Mutational analysis of an antibody Fv designed against 3-hydroxyacyl-ACP dehydratase

The starting design was an antibody Fv positioned against a 3-hydroxyacyl-ACP dehydratase from unclassified Desulfobacterales. All structures and binding effects described here were computed rather than measured. Residues are numbered sequentially along each chain; those marked HC (heavy chain) or LC (light chain) belong to the binder, and all others to the target.

Target sequence: MHPLEQRIAAAMRDKPRIEPNGFVSGRFFFHKDFIGFSGHFPGYPILPACVQIASAFFLIRKTTPSGLFPTLLEKAKFILEIHPEDEVRIDCTRLPESGQEAWKAAVYSGKDLAATFHLTFQKAGGDHE

Starting design: VH: EVQLVQSGPELKKPGASVKVSCKASGYTFTSYNMNWVRQAPGQGLEWMGWIDTDTGKPTYADDFKGRFVFSLDTSVSTAYLQISSLKAEDTAVYYCEREDYRSNWGQGTLVTVSS VL: DIQVTQSPSSLSASVGDRVTITCITSTDDLTVFNWYQQKPGKVPKLLISGNTYLQPGVPSRFSGSGSGTDFTLTISSLQPEDVATYYCLQFDDTLDTFGQGTKVEIK

Modelled complex:
Amino acid sequence: MHPLEQRIAAAMRDKPRIEPNGFVSGRFFFHKDFIGFSGHFPGYPILPACVQIASAFFLIRKTTPSGLFPTLLEKAKFILEIHPEDEVRIDCTRLPESGQEAWKAAVYSGKDLAATFHLTFQKAGGDHE
Amino acid sequence: EVQLVQSGPELKKPGASVKVSCKASGYTFTSYNMNWVRQAPGQGLEWMGWIDTDTGKPTYADDFKGRFVFSLDTSVSTAYLQISSLKAEDTAVYYCEREDYRSNWGQGTLVTVSS
Amino acid sequence: DIQVTQSPSSLSASVGDRVTITCITSTDDLTVFNWYQQKPGKVPKLLISGNTYLQPGVPSRFSGSGSGTDFTLTISSLQPEDVATYYCLQFDDTLDTFGQGTKVEIK
Repeated sequence: MHPLEQRIAAAMRDKPRIEPNGFVSGRFFFHKDFIGFSGHFPGYPILPACVQIASAFFLIRKTTPSGLFPTLLEKAKFILEIHPEDEVRIDCTRLPESGQEAWKAAVYSGKDLAATFHLTFQKAGGDHE
Repeated sequence: EVQLVQSGPELKKPGASVKVSCKASGYTFTSYNMNWVRQAPGQGLEWMGWIDTDTGKPTYADDFKGRFVFSLDTSVSTAYLQISSLKAEDTAVYYCEREDYRSNWGQGTLVTVSS
Repeated sequence: DIQVTQSPSSLSASVGDRVTITCITSTDDLTVFNWYQQKPGKVPKLLISGNTYLQPGVPSRFSGSGSGTDFTLTISSLQPEDVATYYCLQFDDTLDTFGQGTKVEIK
């Protein structure tokens, strides 16, 4: 198990909302001592982009028990800084017209949109004849 | 200040029903889920389930599927626990709890079921 | 079906002693525990969230640790006001599970 993934799991506040139509949402609280702030940045802690992306993947993975492998990140916009102990919500929506498993993620700090990006995946064990 | 104020103690006979209320204040009610927890006299804590306060959808632990019903009235920021066909073993303190990074508990409601 | 085994069920220690309470879960998939303190006649109080994060106003002698299936609450130097029953709670995506509780007393 990846150490960052365990720390992301520990940062979830509520049960994730999972809907069968390709939606998953989770709420997170990143404590001031969360390892993702270490060195990012001294005196000025900001939630790293890689943590936001990993958190979205963590949520999306809950929708597909057989597993997903990320293949592409695109259309990323990081609009607002997210600081320690901000109330964070990540909403992930499946893109129905994609030929691949593609999702849009929206990251909120309180009510304000802080980031958006797209993740594309390949399904694990999908190598059937 | 976040507060969860529960209805008062109940004394019931077997076969009756009870409805415990949990009124929330100091926050946006639909932004946080509500847990229900039971503690029988002299026993440990038992997680009963939760209700999504935005959608109204309840989820129950296996031992609480059936006679236990969670509901809401969002117009008055109140969650409810209804227990039907009461049995003596339902005698317990029932807590509502808002789960988040700071966790807030109601004061508990004692339900006593005796003949 | 997640099972949580909390140990010991009770303990008695002297003021200043190091106290350790353990919860072991039946699952090793991304496990998250909270720790609660309940004093007699009181509602439970959250001490530690997310395995390791100390709540505001909780004394620094309390700490949480663990990984995999084994998680612990530690009181580094037991104080008289720490007499209480302690519970772990394991979170899952849809359901939570309390440990059985540990009564802590002073000798």

The Fv straddled the target loop running from Met12 to Pro16. HC Tyr32 packed on Arg13 and hydrogen-bonded to Glu87, while Lys15 lay against HC Trp50 and formed salt bridges with HC Glu99 and LC Asp96. CDR-L1 rested on the preceding helix, from Glu5 to Ala10. Further out, HC Asp54 paired with Arg17 and LC Asp93 with Lys62, while HC Tyr101 and LC Tyr53 met Phe29 and His31, respectively. This design served as the first lead.

1. With LC T31H, Y53S and D92R in place, the binder was predicted to underperform the current lead by a wide margin. LC Thr31 and LC Asp92 had made hydrogen bonds involving backbone atoms with Gln6 and Lys15, and LC Tyr53 had packed on His31. The variant had no reliable pose from which to read new contacts. Losing an aromatic ring and placing a positive charge near Lys15 were both plausible costs, but the three mutations could not be separated, and none was kept.

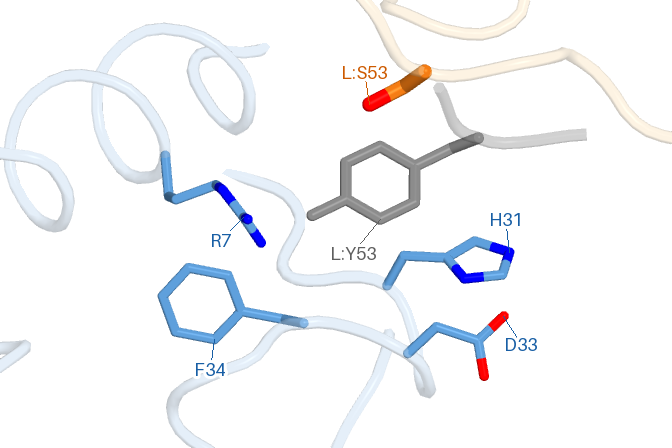
LC Y53S beside Arg7, His31, Asp33 and Phe34, with the old side chain in gray, the new one in orange and target residues in blue. Dashes in these pictures mark polar contacts in a single prediction; the text follows the consensus of the predictions, so the two can differ.

2. The complex between the target and the LC D96S variant was predicted to be tighter than that of the current lead. In CDR-L3, the salt bridge from LC Asp96 to Lys15 gave way to a hydrogen bond from serine, and LC Phe91 gained packing against Asp14 and Lys15. Since HC Glu99 already offered the lysine a counter-charge, a small neutral partner may have sufficed while letting the loop settle closer. This variant became the current lead.

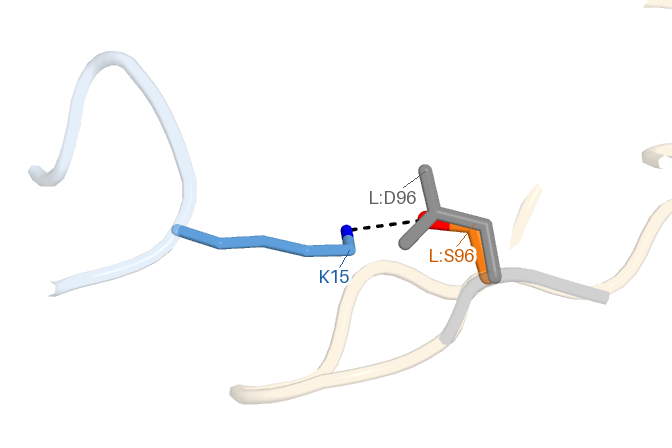
LC D96S and the target's Lys15.

3. Predicted binding after HC Y32L was far worse than that of the current lead. The CDR-H1 tyrosine had packed on Arg13, whereas the leucine variant could not be placed with confidence. A flat aromatic ring suits the guanidinium group and long stem of an arginine, and branched leucine was probably a poor substitute. The tyrosine was retained.

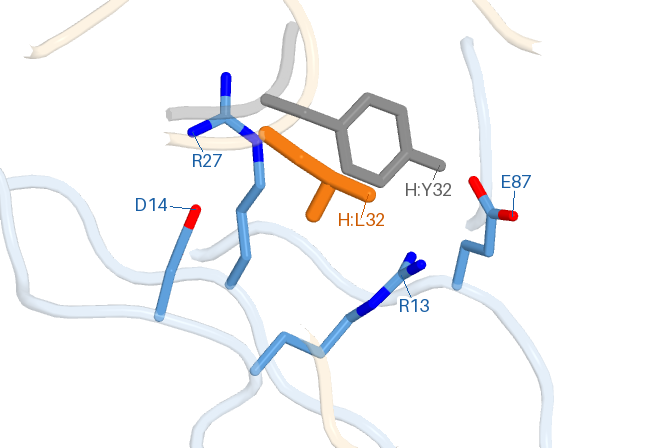
HC Y32L with Arg13, Asp14, Arg27 and Glu87.

4. Adopting HC S31R with LC G50L and S96R would, by prediction, have left the current lead much the better binder. HC Ser31 had formed a backbone hydrogen bond with Arg27, LC Gly50 had grazed Ala10, and LC Ser96 had hydrogen-bonded to Lys15. No dependable complex emerged. Both new arginines would have faced positive target residues, and leucine may have crowded the helix, although no single cause was established. The set was discarded.

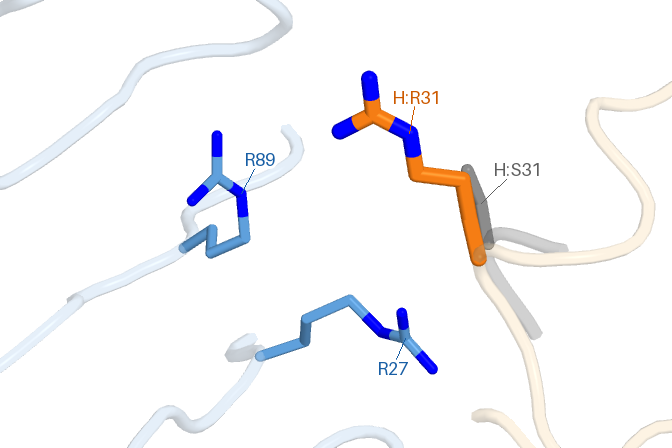
HC S31R near Arg27 and Arg89, with the variant superimposed on the earlier design's pose.

5. Carrying HC T55L with LC L54Y and L95F, the binder was expected to fall far short of the current lead. HC Thr55 had packed on Arg17, while LC Leu54 and LC Leu95 had only brushed His31 and Lys15. The variant's placement was uncertain. Each replacement was larger than the original, so crowding was possible, but the earlier contacts did not identify the cause. The lead was unchanged.

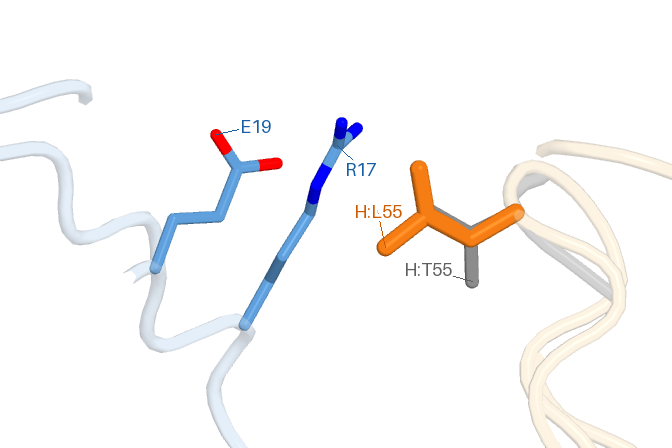
HC T55L near Arg17 and Glu19, overlaid on the pose of the earlier design.

6. The HC D54P variant was modelled as binding the target much less tightly than the current lead. The CDR-H2 aspartate had formed a salt bridge with Arg17, and with proline no credible binding mode was found. Proline removes the charge and also constrains the backbone, so the loss could have reflected the missing ion pair, a distorted loop or both. The aspartate stayed.

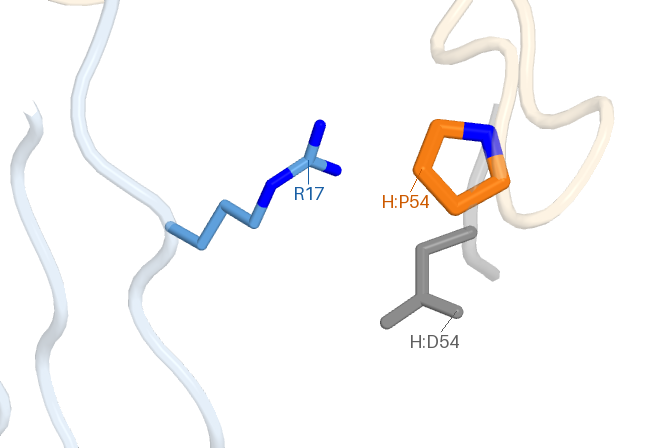
HC D54P and the target's Arg17.

7. After LC G50L, Y53N and L54V, computed binding was far weaker than that of the current lead. In this stretch of CDR-L2, LC Tyr53 had packed on His31 and Asp33, whereas LC Gly50 and LC Leu54 had made only marginal contact with Ala10 and His31. The variant did not adopt a well-defined pose. As in trial 1, the tyrosine ring was lost, but accompanying mutations again prevented attribution. None was carried forward.

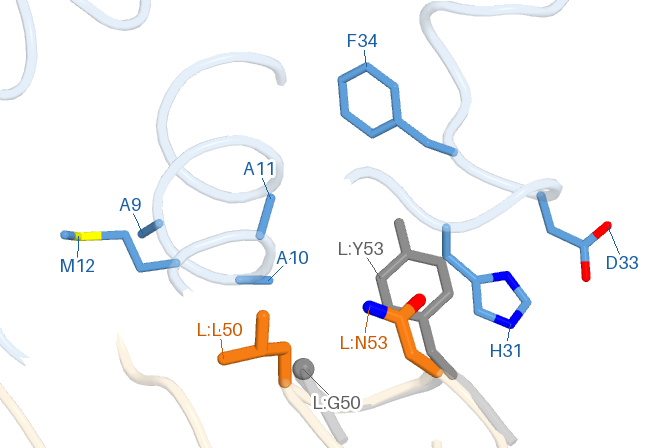
LC Y53N and G50L with Ala9, Ala10, Ala11, Met12, His31, Asp33 and Phe34, the variant being laid onto the earlier design's pose.

8. Had HC R102N been adopted, the current lead would have remained by far the stronger predicted binder. The CDR-H3 arginine had only lightly touched Phe29, yet the asparagine variant yielded no trustworthy complex. So slight a contact did not explain the loss; the arginine may have supported its own loop or complemented nearby acidic target residues. It was left in place.

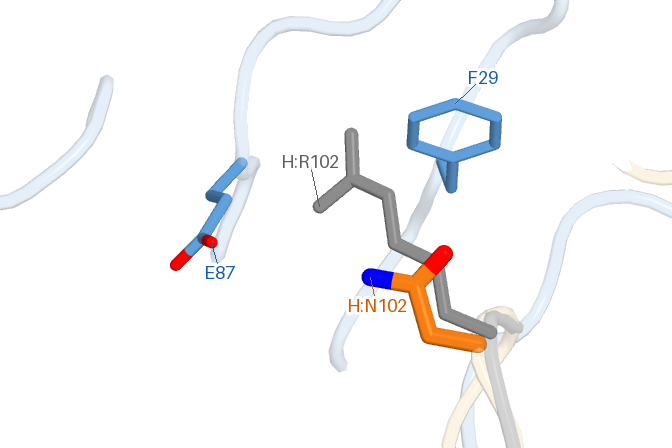
HC R102N with Phe29 and Glu87.

9. With LC T31L, the binder was predicted to perform far below the current lead. The threonine had made a backbone hydrogen bond with Gln6 on the target helix, and the new contacts could not be determined. Leucine, like the histidine of trial 1, is larger than threonine and lacks its hydroxyl, which suggested that a compact polar residue suited this close approach. The mutation was rejected.

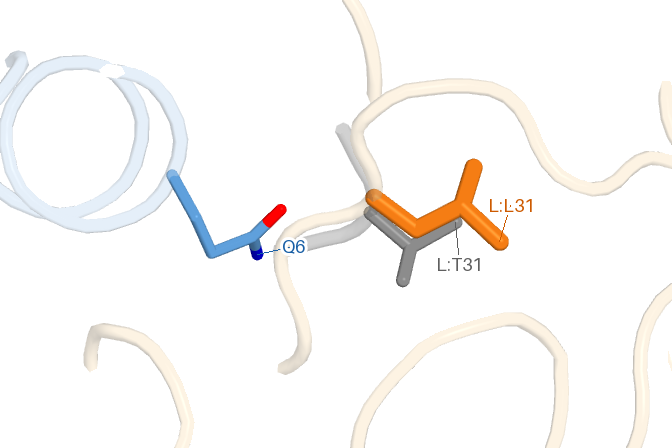
LC T31L and the target's Gln6.

10. The complex formed by the LC Y53K variant was predicted to be much weaker than that of the current lead. The tyrosine had lain against His31 and Asp33; lysine might in principle have paired with that aspartate, but no convincing pose resulted. This trial isolated the position and, in agreement with the serine and asparagine variants, pointed to a need for the ring's broad packing surface. The tyrosine was kept.

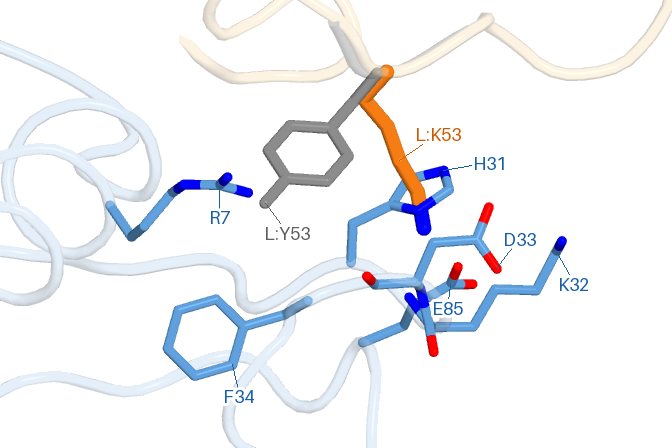
LC Y53K among Arg7, His31, Lys32, Asp33, Phe34 and Glu85, shown on the earlier design's pose.

11. Modelled binding after HC D100N was better than that of the current lead. The CDR-H3 aspartate had formed a salt bridge with Arg13, whereas asparagine only skimmed Arg13 and Lys15. Its neighbour HC Glu99 gave up its packing on Asp14 and its salt bridge with Lys15, and instead packed and paired with Arg13, although its charge now lay close to that of Asp14. One acidic residue thus appeared sufficient for Arg13, and neutralising the other may have eased repulsion within the loop. The variant became the current lead.

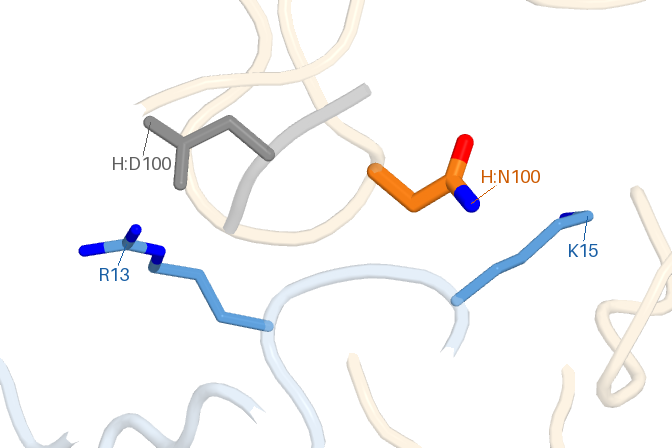
HC D100N with Arg13 and Lys15.

12. If HC E99S had gone ahead with LC D93A and T94K, the current lead would have been the better binder by a large predicted margin. HC Glu99 had paired with Arg13, LC Asp93 had packed on Pro16 and formed a salt bridge with Lys62, and LC Thr94 had just reached Lys15. The variant's orientation was unresolved. Removing both acids and adding a lysine beside Lys15 probably undermined charge complementarity, outweighing any relief near Asp14, but the individual contributions were unknown. All three were dropped.

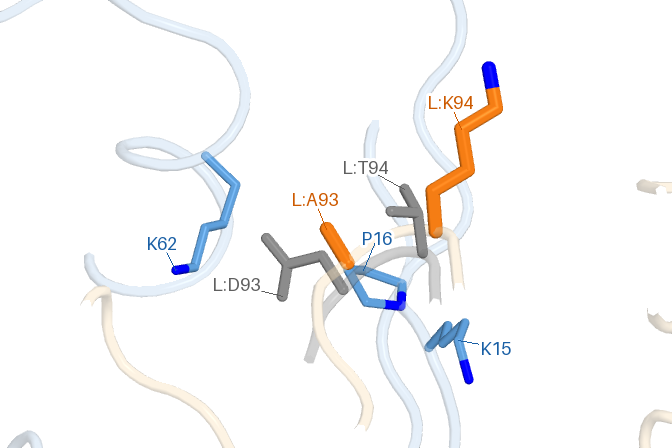
LC D93A and T94K with Lys15, Pro16 and Lys62.

13. With HC S31D and LC T52E and L54H in place, the binder was predicted to outperform the current lead. HC Asp31 preserved the serine's backbone hydrogen bonds with Arg13 and Arg27 while bringing negative charge near them. LC Thr52 had made no steady contact, but glutamate formed a salt bridge with Arg7, and LC His54 replaced the leucine's glancing contact with a backbone hydrogen bond to His31. These polar additions plausibly extended the interface, though none could be credited alone. All three entered the current lead.

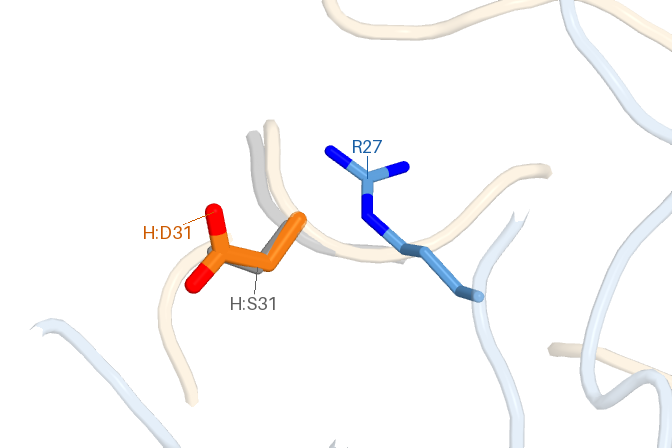
HC S31D and the target's Arg27.

14. The HC N100G variant was expected to bind less tightly than the current lead. In that lead, HC Asn100 had formed a main-chain to main-chain hydrogen bond with Arg13, which dwindled to a faint contact with glycine. Because the bond did not directly involve the side chain, glycine's flexibility may have loosened the loop conformation that supported it. The asparagine was retained.

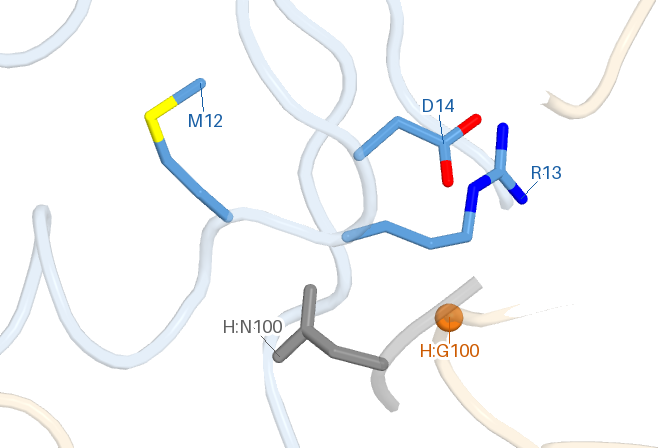
HC N100G with Met12, Arg13 and Asp14.

The best design overall was that of trial 13, which combined HC S31D and D100N with LC T52E, L54H and D96S. It was predicted to bind far better than the starting design, with a confidently modelled interface. In this complex HC Arg102 packed on Phe29 and formed a salt bridge with Glu85, offering a possible explanation for trial 8.

Final design: VH: EVQLVQSGPELKKPGASVKVSCKASGYTFTDYNMNWVRQAPGQGLEWMGWIDTDTGKPTYADDFKGRFVFSLDTSVSTAYLQISSLKAEDTAVYYCERENYRSNWGQGTLVTVSS VL: DIQVTQSPSSLSASVGDRVTITCITSTDDLTVFNWYQQKPGKVPKLLISGNEYHQPGVPSRFSGSGSGTDFTLTISSLQPEDVATYYCLQFDDTLSTFGQGTKVEIK

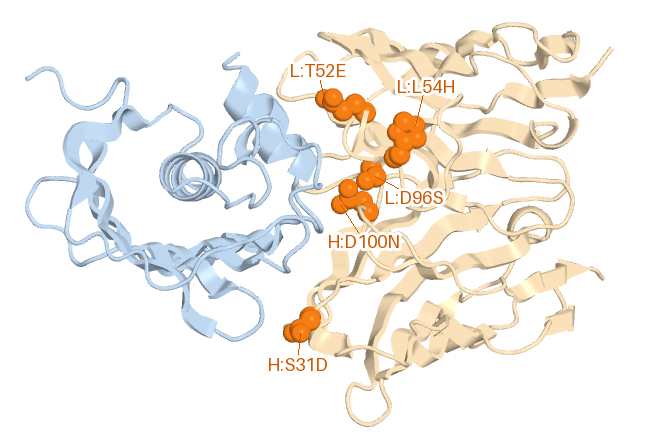
The whole final complex, with the target in pale blue, the binder in pale orange and side chains that differ from the start as orange spheres.

Taken together, the predictions favoured a binder that enclosed the loop bearing Arg13 and Lys15 with aromatic and neutral polar residues. HC Tyr32 and HC Tyr101 packed on Arg13, and HC Trp47, HC Trp50 and LC Phe91 on Lys15, while serine at LC 96 and asparagine at HC 100 were each preferred to aspartate. Around this centre, the favoured design placed acids opposite basic residues: HC Asp54 at Arg17 and, with support only from combined mutations, LC Asp93 at Lys62, LC Glu52 at Arg7 and HC Asp31 near Arg27. It also kept tyrosine at LC 53 against His31, Asp33 and Phe34, a compact threonine at LC 31 against Gln6, and arginine at HC 102. The predictions argued against replacing the tested tyrosines with non-aromatic residues, introducing proline at HC 54 or glycine at HC 100 and, more tentatively, adding hydrophobic bulk at close contacts or positive charge beside Lys15 and Arg27.